A histidine in a surface loop, flanked by an aspartate, a valine and a tyrosine, marks this site on the GTP-dependent dephospho-CoA kinase of a Nitrososphaerota archaeon. The binder is a 74-residue miniprotein. Nothing here has been tested at the bench: all structures and effects on binding are a model's predictions.

Target sequence: MPLKEYRLPSSLRERLAKPIGKLFRDEETKGRAFRSELEKASFVITVGDRVTERIAELGRIPEVQVVDGRERRVERRMPDVHYSRLIRVLNPAGTITNEALDGIAQAVKERDGSVRVVVEGEEDLLVIAAVAAAPIGSNIYYGQPLVGVVLVRVDRAAKRRNREILKEMGVPESG

Starting binder: DLEDVVREELKKIGVEVIEVVEKPSPSKRWAYFKIKFKDGKTSRLYLKKDENGRPKKISFNEKGKLKPHPIKLQ

That histidine is the target's His82. The starting binder meets its loop with residues 25 to 29, while the binder's strands lie across the target's Ala56 to Glu63. Each candidate carries edits to the binder and is compared with the parent sequence, meaning the best design up to that point.

Y32R makes the modelled interaction much weaker. On the binder's second strand, Tyr32 rests against the target's His82; with arginine there, the model cannot place the binder reliably. A flexible, charged chain is probably a poor substitute for a flat ring beside the histidine.

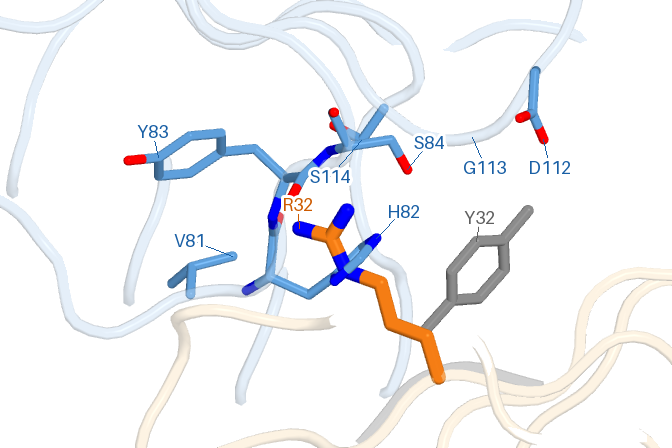
Y32R laid onto the parent's pose near the target's His82, Tyr83 and Ser84, with the old side chain gray, the new one orange and target residues blue. Here and below, any dashes link polar atoms that lie close in one sampled model; only those that persist from model to model count as bonds in the text.

S25N+W30F comes out far behind in the prediction. The binder's loop residue Ser25 hydrogen-bonds to His82 and lies against it, while Trp30, on the second strand, spans the target's Ala56, Ile61, Val81 and His82. The candidate has no dependable bound arrangement. The smaller ring may cover too little, or asparagine may not fit, but the pair cannot be separated.

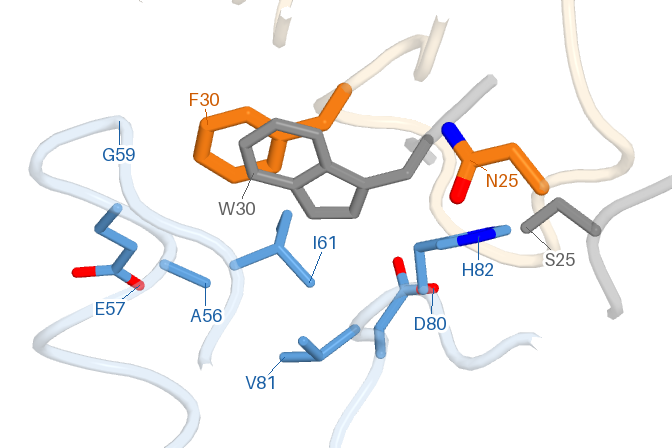
S25N+W30F with the target's Ala56, Ile61, Val81 and His82.

With D1S, predicted binding is essentially unchanged. Neither aspartate nor serine at the binder's N-terminus keeps in touch with the target, so the lost charge seems unimportant. The edit is not kept.

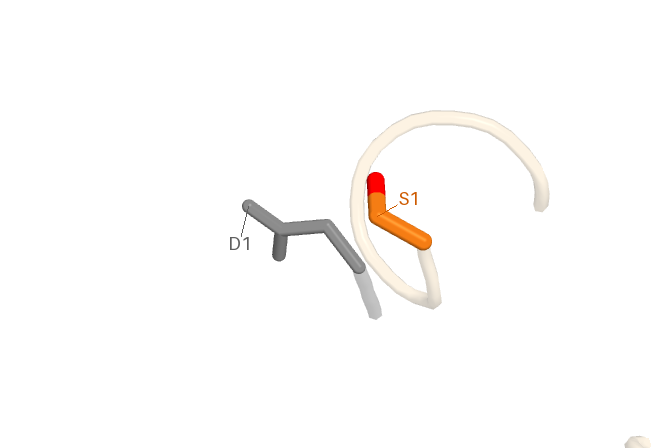
D1S, with no target residue near enough to draw.

S27Y+Y46W is far less likely to bind, by the model. In the parent, the binder's loop residue Ser27 hydrogen-bonds to the target's Asp80, and Tyr46, on the third strand, sits against Ile61 and His82. The new complex is too uncertain to read contacts from. Both replacements are bulkier, so crowding at either position is plausible.

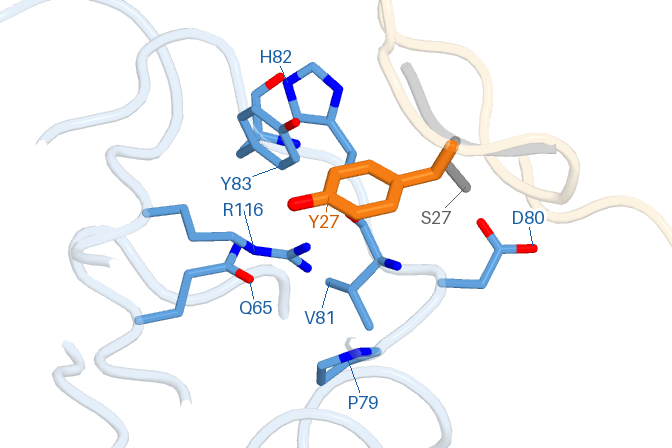
S27Y laid onto the parent's pose near the target's Pro79, Asp80 and Val81.

W30L sharply reduces predicted binding. The binder's tryptophan bridges the target's helix, at Ala56, and the histidine loop, and with leucine no convincing complex forms. This single edit suggests that being hydrophobic is not enough here: the patch seems to need the breadth of the indole ring. The same loss of size could account for the earlier result with phenylalanine.

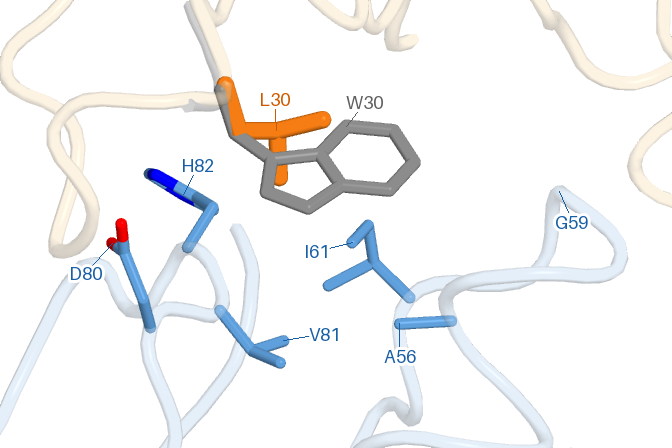
W30L laid onto the parent's pose among the target's Ala56, Ile61, Val81 and His82.

Y32L is far inferior by the score. Leucine replaces the binder ring that leans on His82, and the binder's placement again becomes uncertain. Since a charged chain and a branched nonpolar one both fare badly, the likely requirement is tyrosine's flat aromatic shape.

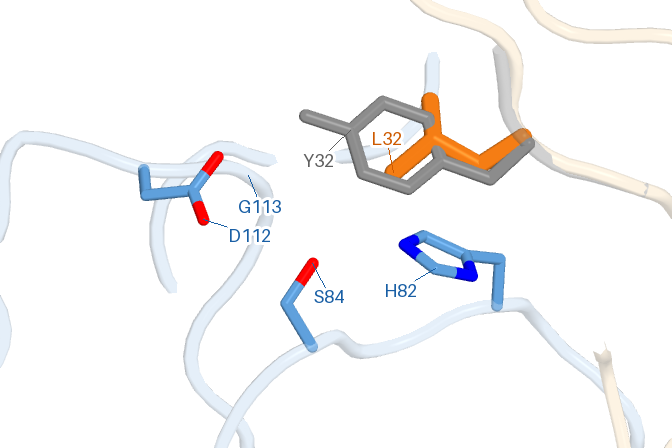
Y32L laid onto the parent's pose beside the target's His82 and Ser84.

Y46F+E62K improves predicted binding. The binder's Phe46 keeps the tyrosine's contacts with Ile61 and His82, and dropping the hydroxyl may suit the nonpolar isoleucine. Position 62, on the fourth strand, has no lasting target contact as glutamate or lysine, although the charge reversal could act at a distance. Neither edit can be credited alone, and both enter the parent sequence.

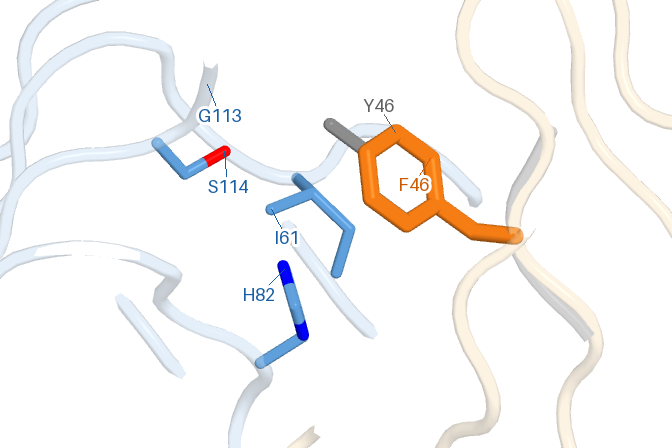
Y46F with the target's Ile61 and His82.

With K34Q+F46I, the modelled interaction gets much weaker. The binder's Lys34, on the second strand, has no consistent partner in this parent, whereas Phe46 touches Ile61 and His82. The candidate does not settle into a credible complex. Trading the ring for a shorter, branched chain is the natural suspect, though the lost charge may contribute.

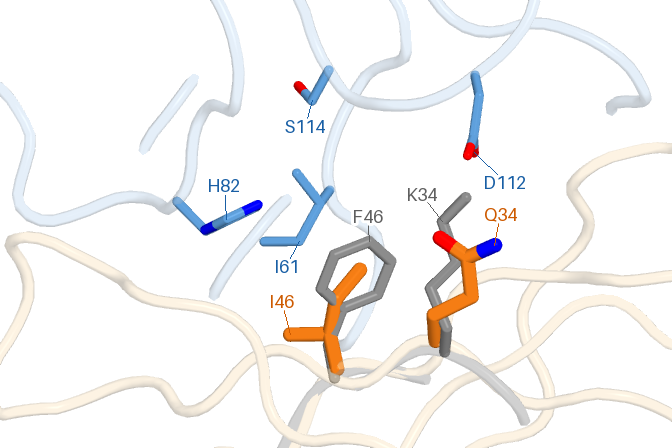
K34Q+F46I near the target's Ile61, His82 and Asp112.

K57H+P70E comes out about level in the prediction. On the fourth strand, the binder's Lys57 hydrogen-bonds to the backbone of the target's Glu57; histidine instead lies against Gly59. Position 70, on the fifth strand, stays clear of the target, and the binder's Arg44 gains a hydrogen bond to Ser114. The exchanges appear to balance, and the parent sequence stands.

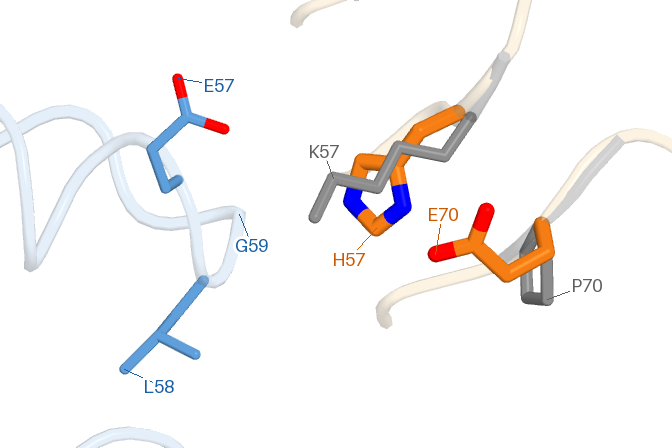
K57H+P70E with the target's Glu57, Leu58 and Gly59.

K28R+K57T also leaves predicted binding about the same. The binder's loop position 28 bonds to Asp80 through its backbone, which arginine does as readily as lysine. Thr57 gives up the bond to the target's Glu57 without finding another partner, while the binder's Trp30 picks up Gly59 and Arg44 bonds to Ser114. The Lys57 hydrogen bond looks dispensable, but neither edit is kept.

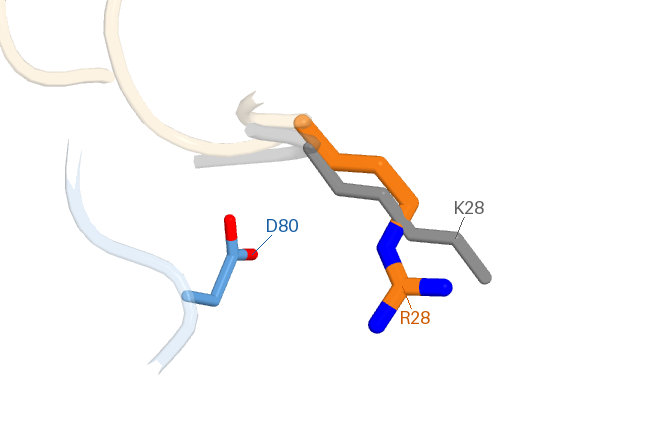
K28R beside the target's Asp80.

K57M comes out ahead in the prediction. The binder's lysine bond to the Glu57 backbone gives way to methionine lying on the target's Gly59. Glycine leaves the backbone exposed, and a flexible nonpolar chain can cover it. Histidine reached the same residue with no gain, albeit alongside another edit, so the benefit probably depends on methionine's particular fit or greasiness. Met57 joins the parent sequence.

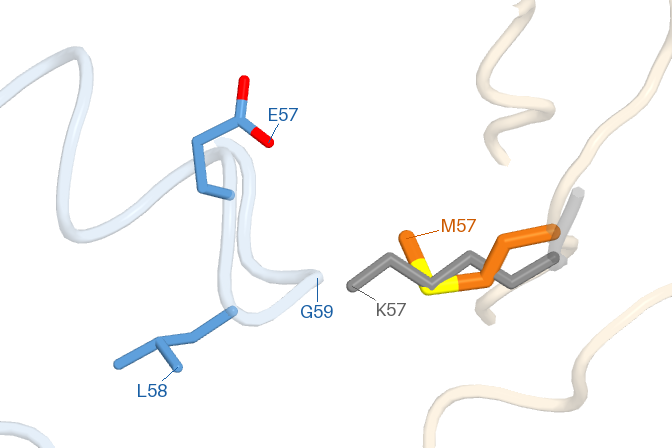
K57M with the target's Glu57, Leu58 and Gly59.

F46S makes the design far less likely to bind, by the model. The binder loses the ring that lies against Ile61 and His82, and no trustworthy arrangement remains. Serine is small and polar, so it presumably leaves a gap beside the isoleucine.

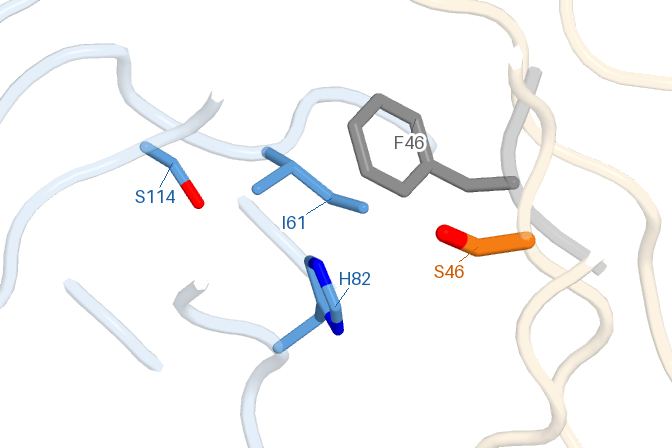
F46S with the target's Ile61, His82 and Ser114.

For K34D+S59D, predicted binding is greatly reduced. The binder's Lys34 still lacks a regular partner, but Ser59, on the fourth strand, sits against the target's Gly59 and hydrogen-bonds to its backbone. With both aspartates, the model cannot dock the binder with confidence. Asp59 would put a charge in a close backbone contact, and Asp34 might be repelled by the target's Asp112; either could be responsible.

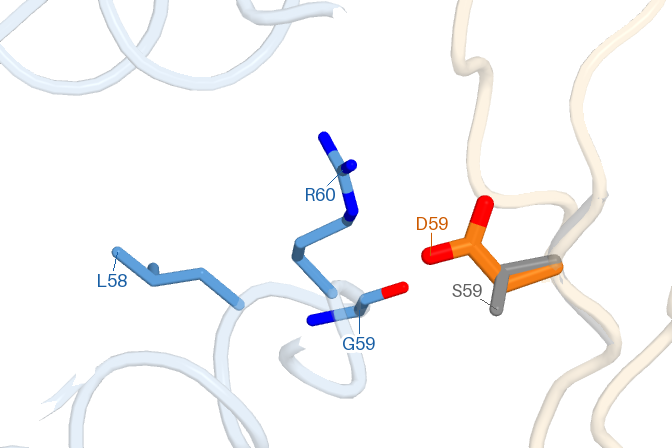
S59D laid onto the parent's pose near the target's Leu58, Gly59 and Arg60.

P24A falls far behind in the prediction. The binder's Pro24 only grazes His82, yet with alanine the bound position becomes unreliable. So slight a contact does not explain the result. Proline may instead hold the loop in the shape that presents Ser25, Pro26 and Ser27 to the target.

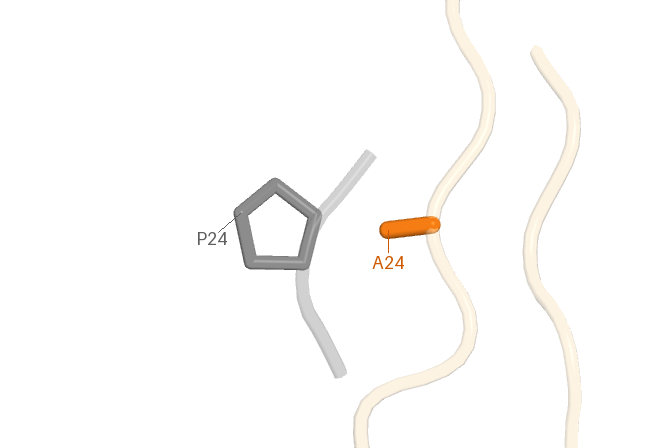
P24A, with no target residue within drawing range.

F46A leaves the modelled interaction much weaker. A methyl group can hardly cover Ile61 and His82 as the binder's phenylalanine does, and no well-defined complex emerges. Alanine is nonpolar, so serine's earlier result was probably more about lost bulk than added polarity. Taken together, the variants point to a six-membered aromatic ring here.

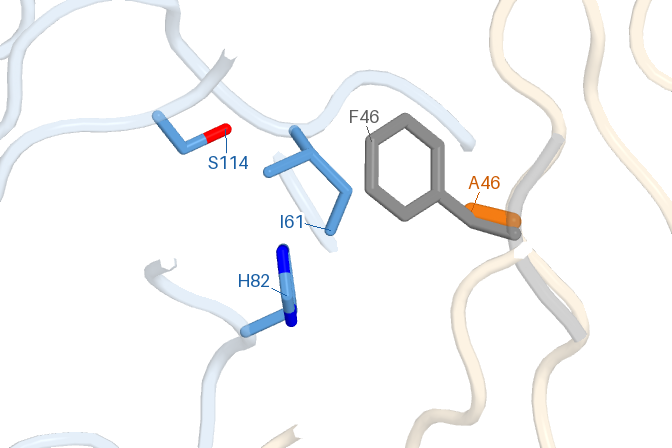
F46A with the target's Ile61, His82 and Ser114.

N61M is superior by the score. On the fourth strand, the binder's Asn61 has no stable target contact, while methionine brushes Ala41 and Arg60. The binder's Leu66, on the fifth strand, gains contacts with Glu39 and Gly59, and Arg44 loses a hydrogen bond to the Gly113 backbone. The gain may come from this edge of the sheet seating more closely, rather than from methionine's own light touch. The edit is carried forward.

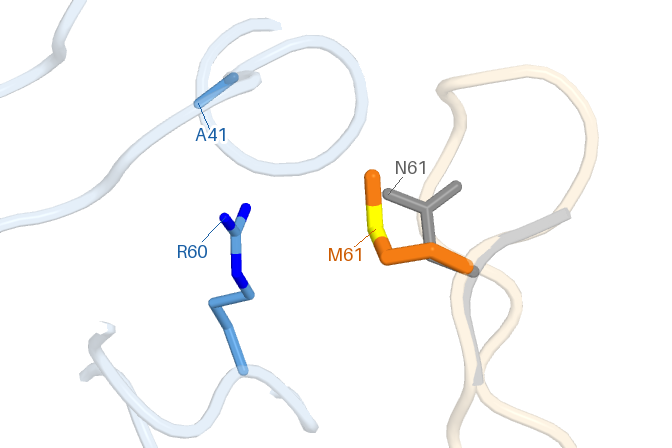
N61M with the target's Ala41 and Arg60.

With R44A, predicted binding is reduced. The binder's Arg44, on the third strand, forms a salt bridge with the target's Glu63 and a hydrogen bond with Ser114. Alanine makes neither, and Leu66 also loses touch with Glu39. The arginine appears to be a useful polar anchor, though its removal costs less than removing an aromatic ring.

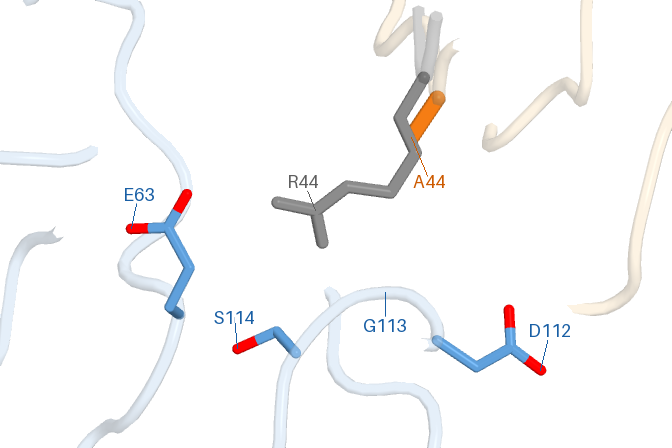
R44A near the target's Glu63, Gly113 and Ser114.

With R29K+P68V, the modelled interaction gets stronger. The binder's Arg29 lies against Asp80 and bonds to it through the backbone; lysine keeps that bond and trades the packing for a salt bridge with the target's Glu57. On the fifth strand, Pro68 skims Leu58, and valine skims both Leu58 and Gly59. The new charge pair is an appealing explanation, but the edits are not tested apart. Both are kept.

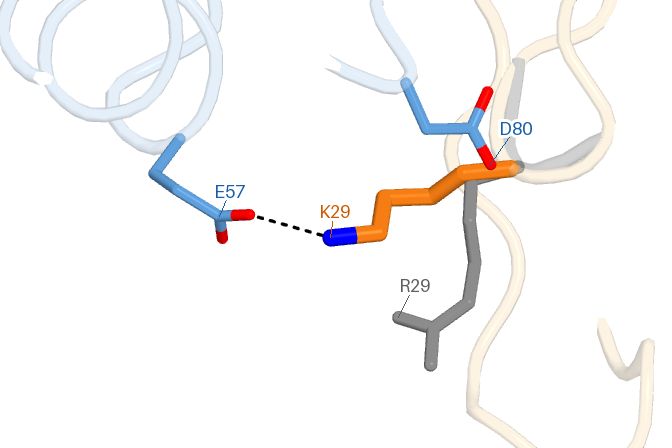
R29K with the target's Glu57 and Asp80.

The best design overall is this candidate, which carries R29K+Y46F+K57M+N61M+E62K+P68V. It comes out far ahead of the starting binder in the prediction, and its interface is modelled with confidence.

Final binder: DLEDVVREELKKIGVEVIEVVEKPSPSKKWAYFKIKFKDGKTSRLFLKKDENGRPKMISFMKKGKLKVHPIKLQ

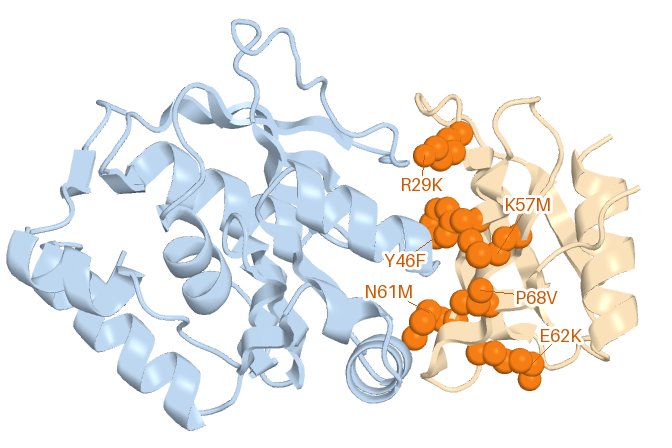
The whole final complex, with the target pale blue, the binder pale orange and side chains that differ from the start as orange spheres.

The predictions favor a binder that covers the target's Ala56, Ile61, Val81 and His82 with aromatic rings: tryptophan at binder position 30, tyrosine at 32, and phenylalanine or tyrosine at 46, with phenylalanine in the best design. They also favor keeping Pro24 and the loop after it, where Ser25 bonds to His82, Pro26 rests on Tyr83, and Ser27 and the backbone of residues 28 and 29 bond to Asp80.

Along the target's Gly59 and Arg60, the predictions favor methionines at binder positions 57 and 61, alongside Ser59 and Leu66. Positive side chains suit the acidic rim: in the final model, the binder's Arg44 pairs with Glu63, Lys29 and Lys48 with Glu57, and Lys34 with Asp112. Of these, only Arg44 is tested on its own.

The changes to avoid, by the model, are replacing the central rings with smaller or non-aromatic side chains, and swapping Pro24 or Arg44 for alanine. Larger residues at binder positions 25 and 27, tryptophan at 46 and aspartate at 34 or 59 are also suspect, although that evidence comes only from paired edits.